A helical minibinder for a Chitinophagaceae N-acetyltransferase domain protein

The target is an N-acetyltransferase domain-containing protein from Chitinophagaceae. Its site combines one face of a helix with neighbouring loops and a strand. None of these binders has been made or assayed, and all structures and binding effects are predictions.

Target sequence, possibly one domain of the protein: MNNLLETREGGALVVKVASQEEFDKIHQFNHETFADEIPQHEKREDGKLVDAFHEKNTYIVALEGEELVGMVCYNAIRPFSLDKKMDNLDSFLPPHHNLVEIRLFAVKKNKRKQGIAIAMLKHLIPSLVAKGYDLGVISASLKELELYHNIGAVPFGSLVGTKDVPYQPLYFHINNLKGAFKVEGK

Starting minibinder, 67 residues: NEEAREELRREVEEALEIITRRLKEAKKNAESGEISEEALEKFRRWYRMLRAELLEILEELEEEEKE

Backbone model:
Amino acid sequence: MNNLLETREGGALVVKVASQEEFDKIHQFNHETFADEIPQHEKREDGKLVDAFHEKNTYIVALEGEELVGMVCYNAIRPFSLDKKMDNLDSFLPPHHNLVEIRLFAVKKNKRKQGIAIAMLKHLIPSLVAKGYDLGVISASLKELELYHNIGAVPFGSLVGTKDVPYQPLYFHINNLKGAFKVEGK
Amino acid sequence: NEEAREELRREVEEALEIITRRLKEAKKNAESGEISEEALEKFRRWYRMLRAELLEILEELEEEEKE
């Protein structure tokens, strides 16, 4: 059975591009995930973490009722987060026309393995195609390597981040994904 | 903290299993002609680099436990 279908806990799952109404929830989720759970950033007293690239980000959020249960974002304005973490990013990449960086991909801890991540990707990929992006880059946590492998992402370069919180850079061809995103058997 | 270090150890060990599986798959794909020998060699080089980095992390975790 496909665990990629919508969840049944907490109500129907809605995946959409975030508007200003969701930003407080995004910053709270960002803090919960990347300061509390994965201590990549220092904890903040107000429980909110505004991403350094917030003004350039487009967020896709997964909601169950009023609860934000997952998010992913993208940004095409250089420098990328990955540009700051490694030298000569473009030298690792295949030929492309419009590059985009994918970041902050996470699902709330108690909602994982219920198809939310795939649902967000199924919204994200058509959005990126519609905007004309043909190559994406992402820094994947070790837990995410199998997911990205299954959709056809290609690793490059050394681990980035810290020894305590390592990430593997990957690229993927947005118009030629595999696995759960392959419709009609191709 | 020690809980976070145990979590990282599990993640690294799982990643090692994943990349080993991917190398075997890449070898089969090269034998079948689905990927070129050049693509396989690039993947092997990446595999060796990542494996070394992952083993280094495991070694550091073990040294911290002995303290």

Binder helix 1 runs along target L142, K143, E146 and H149. Binder helix 2 covers the target loop from P155 to L159 and reaches K163, P166 and Q168. Each step modifies the current lead, initially this starting design.

Step 1, R21K/L50P, is predicted to bind worse. Binder R21 forms a salt bridge with target E146, and L50 rests against target L159; the variant cannot be placed reliably. Lysine keeps the charge, whereas proline tends to break a helix, so L50P is the likelier cause, though it is not isolated.

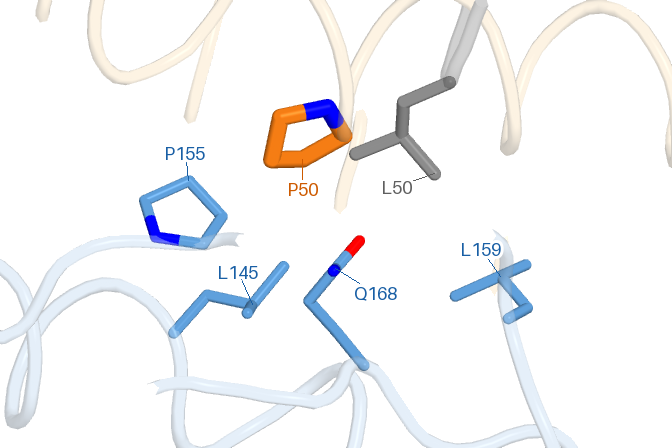
L50P near target L145, P155, L159 and Q168, with the old side chain gray, the new one orange and target residues blue. The close-ups each come from a single predicted structure, whose polar contacts are dashed; the description keeps to bonds found in a majority of the models.

Step 2, E53L/E60D, underperforms badly in silico. On binder helix 2, E53 hydrogen-bonds to target S158 and the L159 backbone, while E60 pairs with target K163. No dependable pose emerges. A leucine side chain cannot make those hydrogen bonds and aspartate has less reach, so either change could contribute.

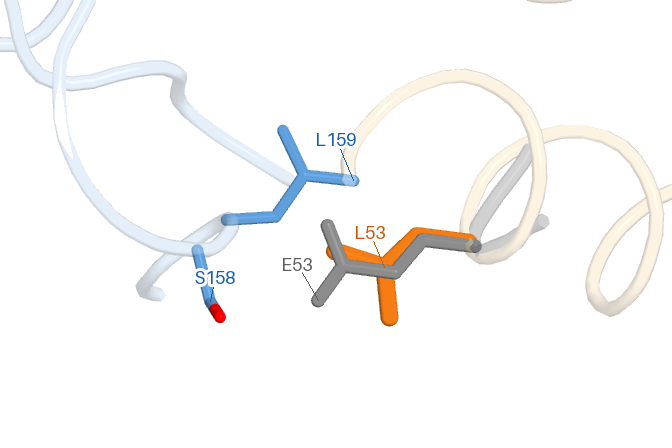
E53L, overlaid on the earlier design's pose, beside target S158 and L159.

In step 3, E7S/M49L is predicted to diminish binding. Serine removes the charge that binder E7 offers target K143, and branched leucine replaces a flexible methionine lying along target G157 and S158. The variant's placement is uncertain, and the two effects cannot be separated.

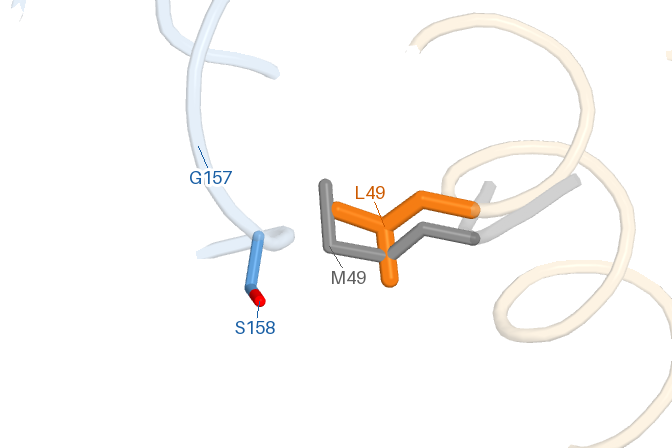
M49L beside target G157 and S158.

Step 4 makes I57L, which is less likely to bind, by the model. Binder I57, on helix 2, sits against target P166, and the leucine variant has no well-defined pose. These side chains match in size and are both nonpolar, which suggests that shape matters here.

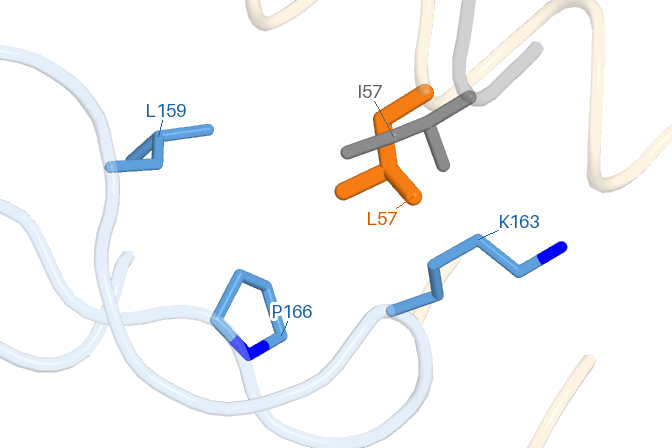
I57L with target L159, K163 and P166.

L54A, in step 5, is predicted to impair binding. Binder L54 makes a hydrophobic contact with target L142. Alanine is probably too short to fill that space, although the model gives no trustworthy arrangement to inspect. The starting design remains the current lead.

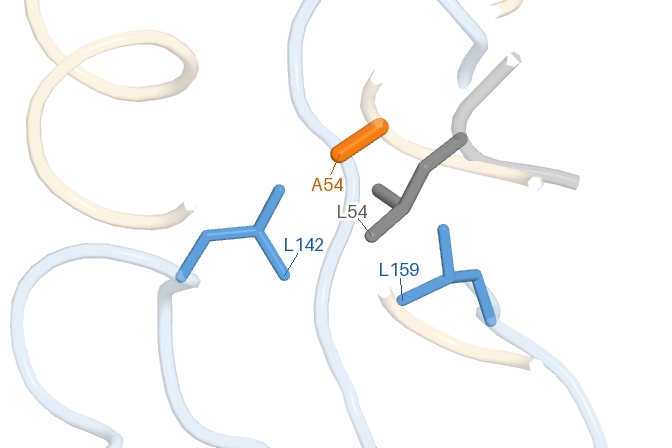
L54A near target L142 and L159.

Step 6, A26Y/K42R, outperforms the current lead in silico. Neither binder position, 26 on helix 1 or 42 on helix 2, touches the target consistently before or after, and binder R22 loses its hydrogen bond to target H149. The contacts do not explain the gain. Both substitutions are carried forward.

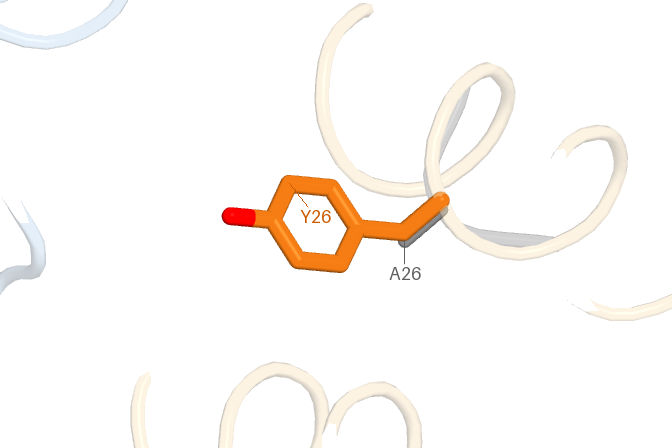
A26Y, with no target residue close enough to be drawn.

Step 7, L8F/A15F, is predicted to bind much worse. On binder helix 1, L8 lies against target D164 and P166, and A15 against target L142. The variant finds no convincing position. Aromatic rings may be too bulky, especially in place of a lone methyl group, but neither substitution is tried alone.

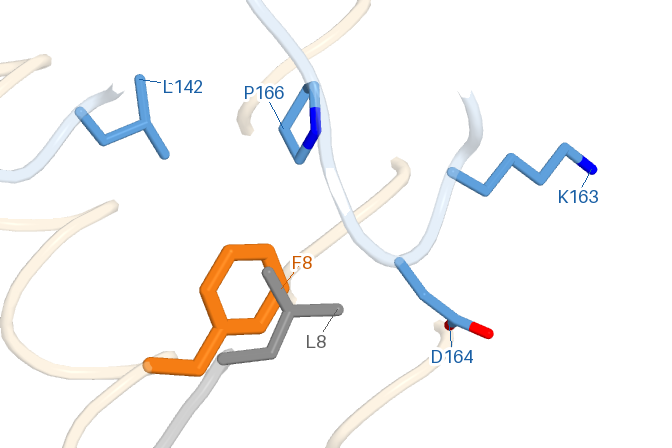
L8F among target L142, K163, D164 and P166.

With I18H/L54K, step 8 is far less likely to bind, by the model. Binder I18 meets target E146 and L54 meets target L142; the replacements' contacts cannot be read with confidence. Both make a nonpolar position more polar, and burying a lysine beside L142 would plausibly be costly.

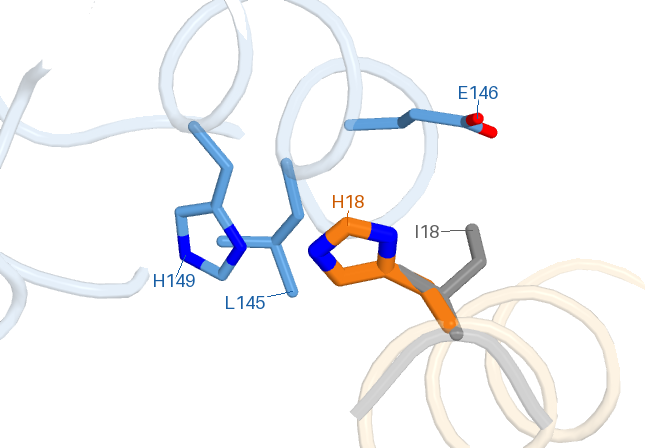
I18H, overlaid on the earlier design's pose, near target L145, E146 and H149.

Step 9, L8K/E53D, underperforms in silico. Binder K8 stays against target D164 and hydrogen-bonds to its backbone, but gives up P166. Binder D53 still touches target L159, yet loses the backbone hydrogen bond and all contact with S158, presumably for lack of reach. Binder E11 also trades a salt bridge with target K143 for contact with L142. The gains apparently do not cover the losses.

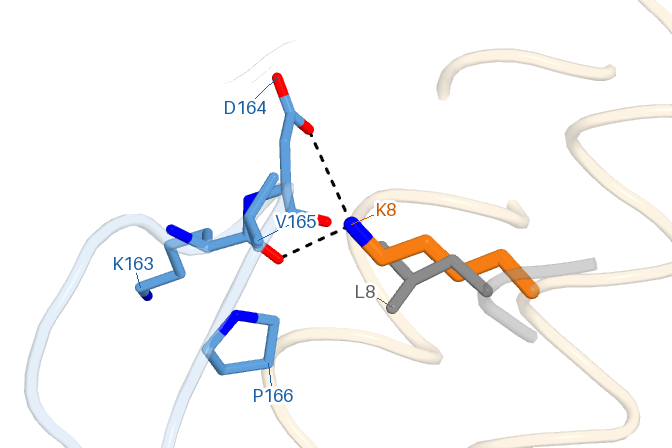
L8K beside target K163, D164, V165 and P166.

In step 10, V12A/I18V is predicted to improve binding. On binder helix 1, position 12 only grazes target L142 with either side chain, and V18 keeps the contact I18 has with target E146. Smaller residues might let the helix settle more comfortably, but the unchanged contacts offer no explanation. This variant becomes the current lead.

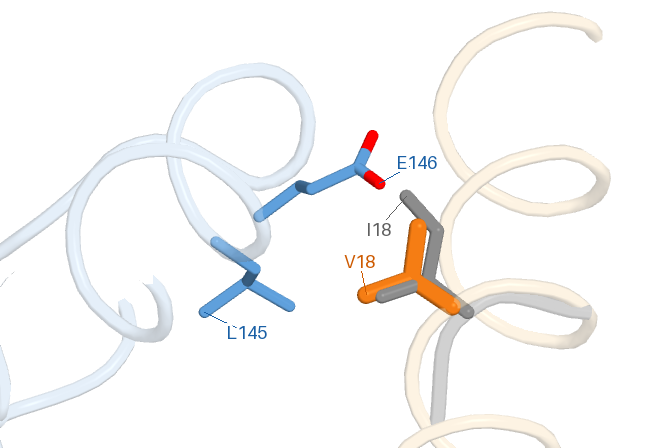
I18V beside target L145 and E146.

Step 11, E53V, is predicted to impair binding severely. Binder E53 lies along target S158 and L159 and hydrogen-bonds to the L159 backbone; with valine, the pose is unresolved. This single substitution, consistent with the leucine and aspartate variants, suggests that the loop needs both the length of glutamate and its hydrogen-bond acceptor.

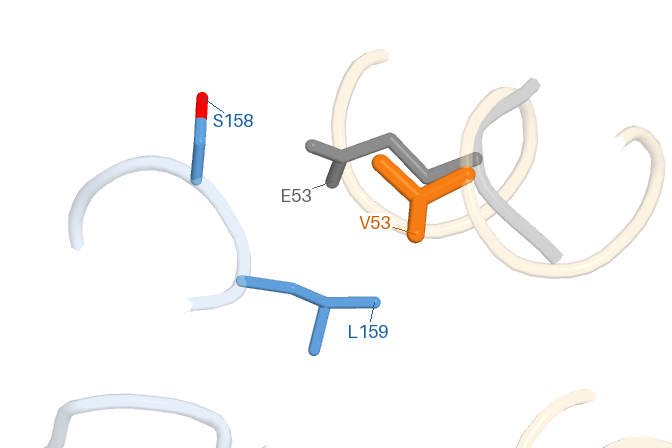
E53V, overlaid on the earlier design's pose, with target S158 and L159.

W46I, in step 12, is predicted to bind far worse. Binder W46, on helix 2, spans target P155, F156 and Q168 and hydrogen-bonds to Q168. Isoleucine retains only P155, and binder M49 loses target S158. New contacts from binder Y47, L50 and E53 to target H149, Q168 and S158, respectively, do not compensate. The indole's broad face and NH donor both seem to suit this spot.

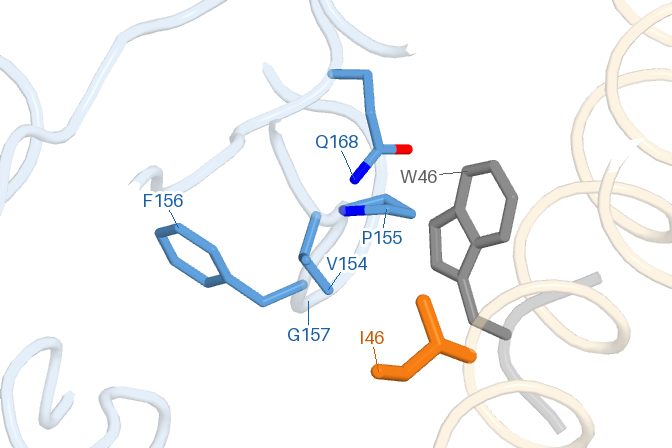
W46I with target V154, P155, F156, G157 and Q168.

Step 13, L54Y/E60Y, underperforms by a wide margin in silico. In the current lead, binder L54 contacts target L142, while E60 only brushes target K163. The variant has no reliable placement. Tyrosine may crowd L142, which would fit a preference for a medium-sized nonpolar residue at 54, but E60Y may share the blame.

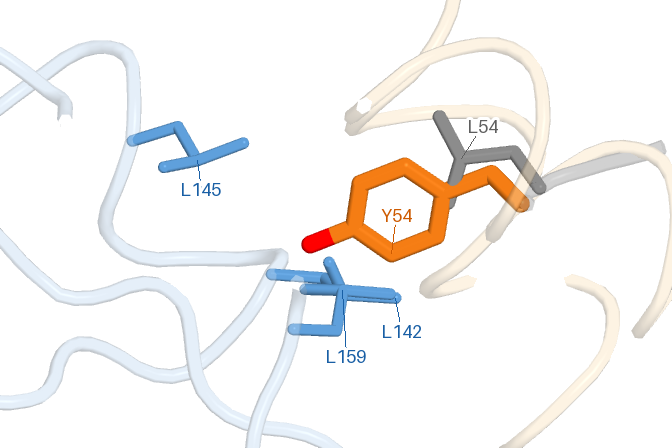
L54Y, overlaid on the earlier design's pose, near target L142, L145 and L159.

Step 14 introduces R22S/F43L and is much less likely to bind, by the model. Binder R22, on helix 1, leans on target H149 and hydrogen-bonds to it in the current lead; F43, on helix 2, rests on target P155. Both replacements are smaller and may leave this patch poorly covered, though the pose is too uncertain to tell.

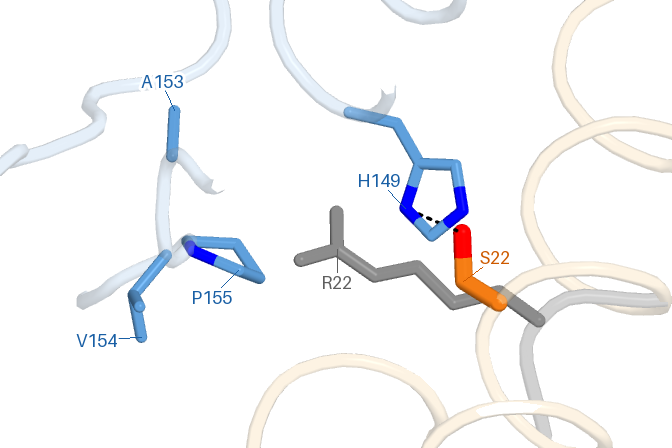
R22S near target H149, A153, V154 and P155.

In step 15, F43L/M49N is predicted to diminish binding sharply. Binder L43 loses target P155 and only skims V154, while N49 keeps none of methionine's contact with target G157 and S158. Binder W46 also separates from target Q168, although Y47 and E53 gain hydrogen bonds to target H149 and S158, respectively. Helix 2 appears to sit less snugly on the loop.

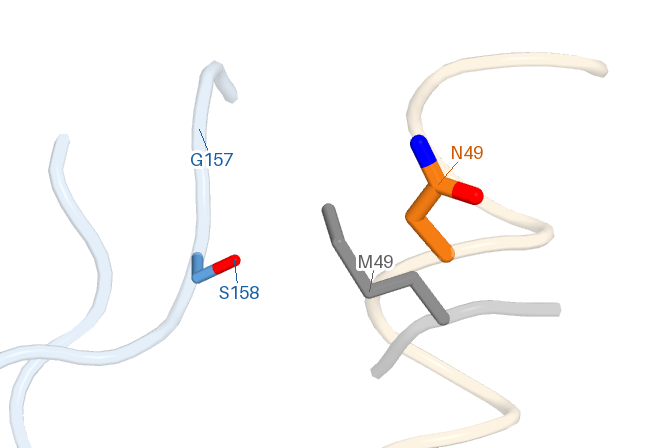
M49N beside target G157 and S158.

Step 16, R22M, is predicted to boost binding greatly. Binder M22 gives up arginine's hydrogen bond to target H149 but stays against that residue and also reaches P155. Binder V18 gains contact with target L145. A flexible, uncharged chain seems to fit between the histidine and proline rings better than arginine does. R22M joins the current lead.

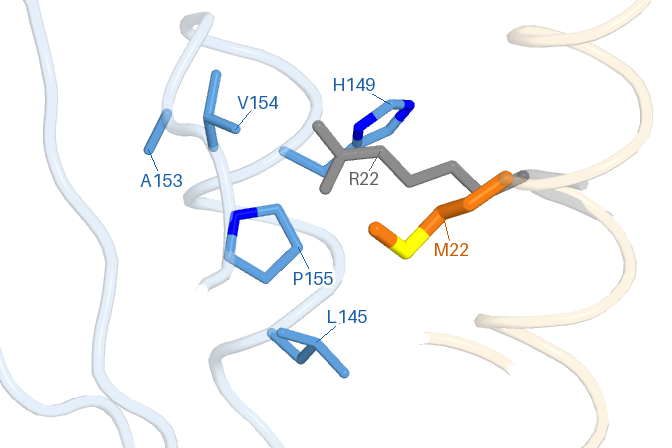
R22M among target L145, H149, A153, V154 and P155.

Step 17, F43E/E60Y, is predicted to bind much worse. Binder position 43 shifts from target P155 to V154. Y60 replaces the salt bridge to target K163 with simple contact and hydrogen-bonds to D164. Binder W46 and Y47 gain contacts, but A15, V18 and M22 lose target L142, L145 and P155, respectively. A charge in the nonpolar patch may unsettle helix 1, though F43E is not isolated.

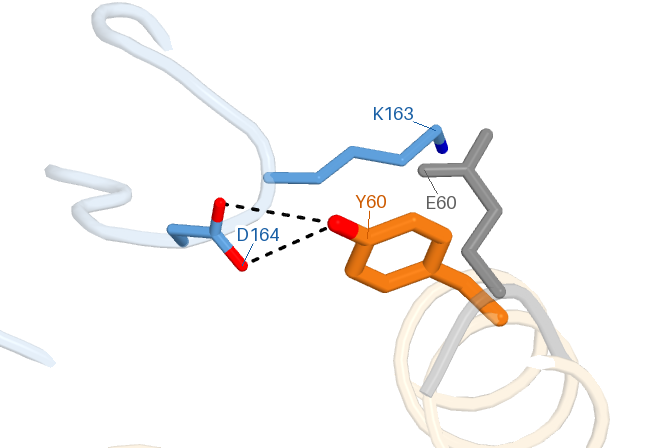
E60Y beside target K163 and D164.

M49N/E56Q, in step 18, leaves predicted binding about the same. Binder N49 exchanges methionine's contact with target G157 and S158 for a hydrogen bond to S158, and Q56 loses the salt bridge to target K163. Both positions look tolerant, unless their effects cancel. That points toward F43L as the problem in step 15, although the backgrounds differ. The pair is not kept.

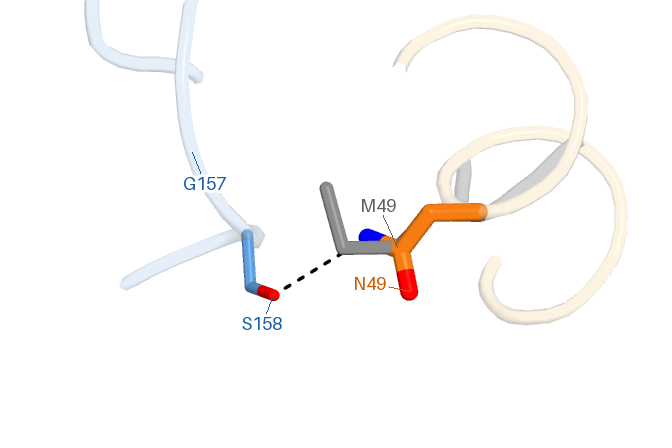
M49N with target G157 and S158.

The best design is the one from step 16, carrying V12A/I18V/R22M/A26Y/K42R. It is predicted to bind far better than the start, with a confidently modelled interface in which binder Y26 now also touches target H149.

Final sequence: NEEAREELRREAEEALEVITRMLKEYKKNAESGEISEEALERFRRWYRMLRAELLEILEELEEEEKE

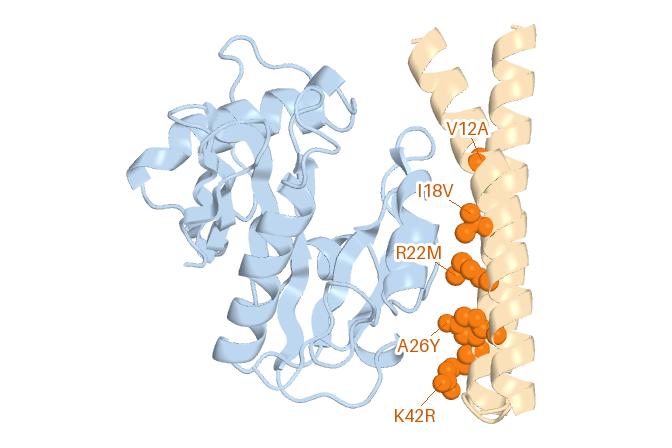
The final complex, with the target pale blue, the binder pale orange and side chains that differ from the start as orange spheres.

The predictions favor a binder that covers target H149 and P155 with large, uncharged side chains: methionine at binder position 22, tryptophan at 46, which also hydrogen-bonds to target Q168, and probably phenylalanine at 43. They favor glutamate at 53 to reach the target L159 backbone, leucine at 54 against target L142, and isoleucine over leucine at 57. On helix 1, small nonpolar residues at 12, 15 and 18 appear to suit the target helix, though that evidence comes from paired substitutions, as does the support for Y26 and R42.

Around this core, binder R21 pairs with target E146, and E56 and E60 with target K163, although positions 49 and 56 can together accept neutral polar residues. The predictions disfavor shrinking binder 46 or 54 and making 53 nonpolar. Less certainly, they argue against a shorter acid at 53, proline within helix 2, aromatic bulk at 8, 15 or 54, and charge at 43 or 54.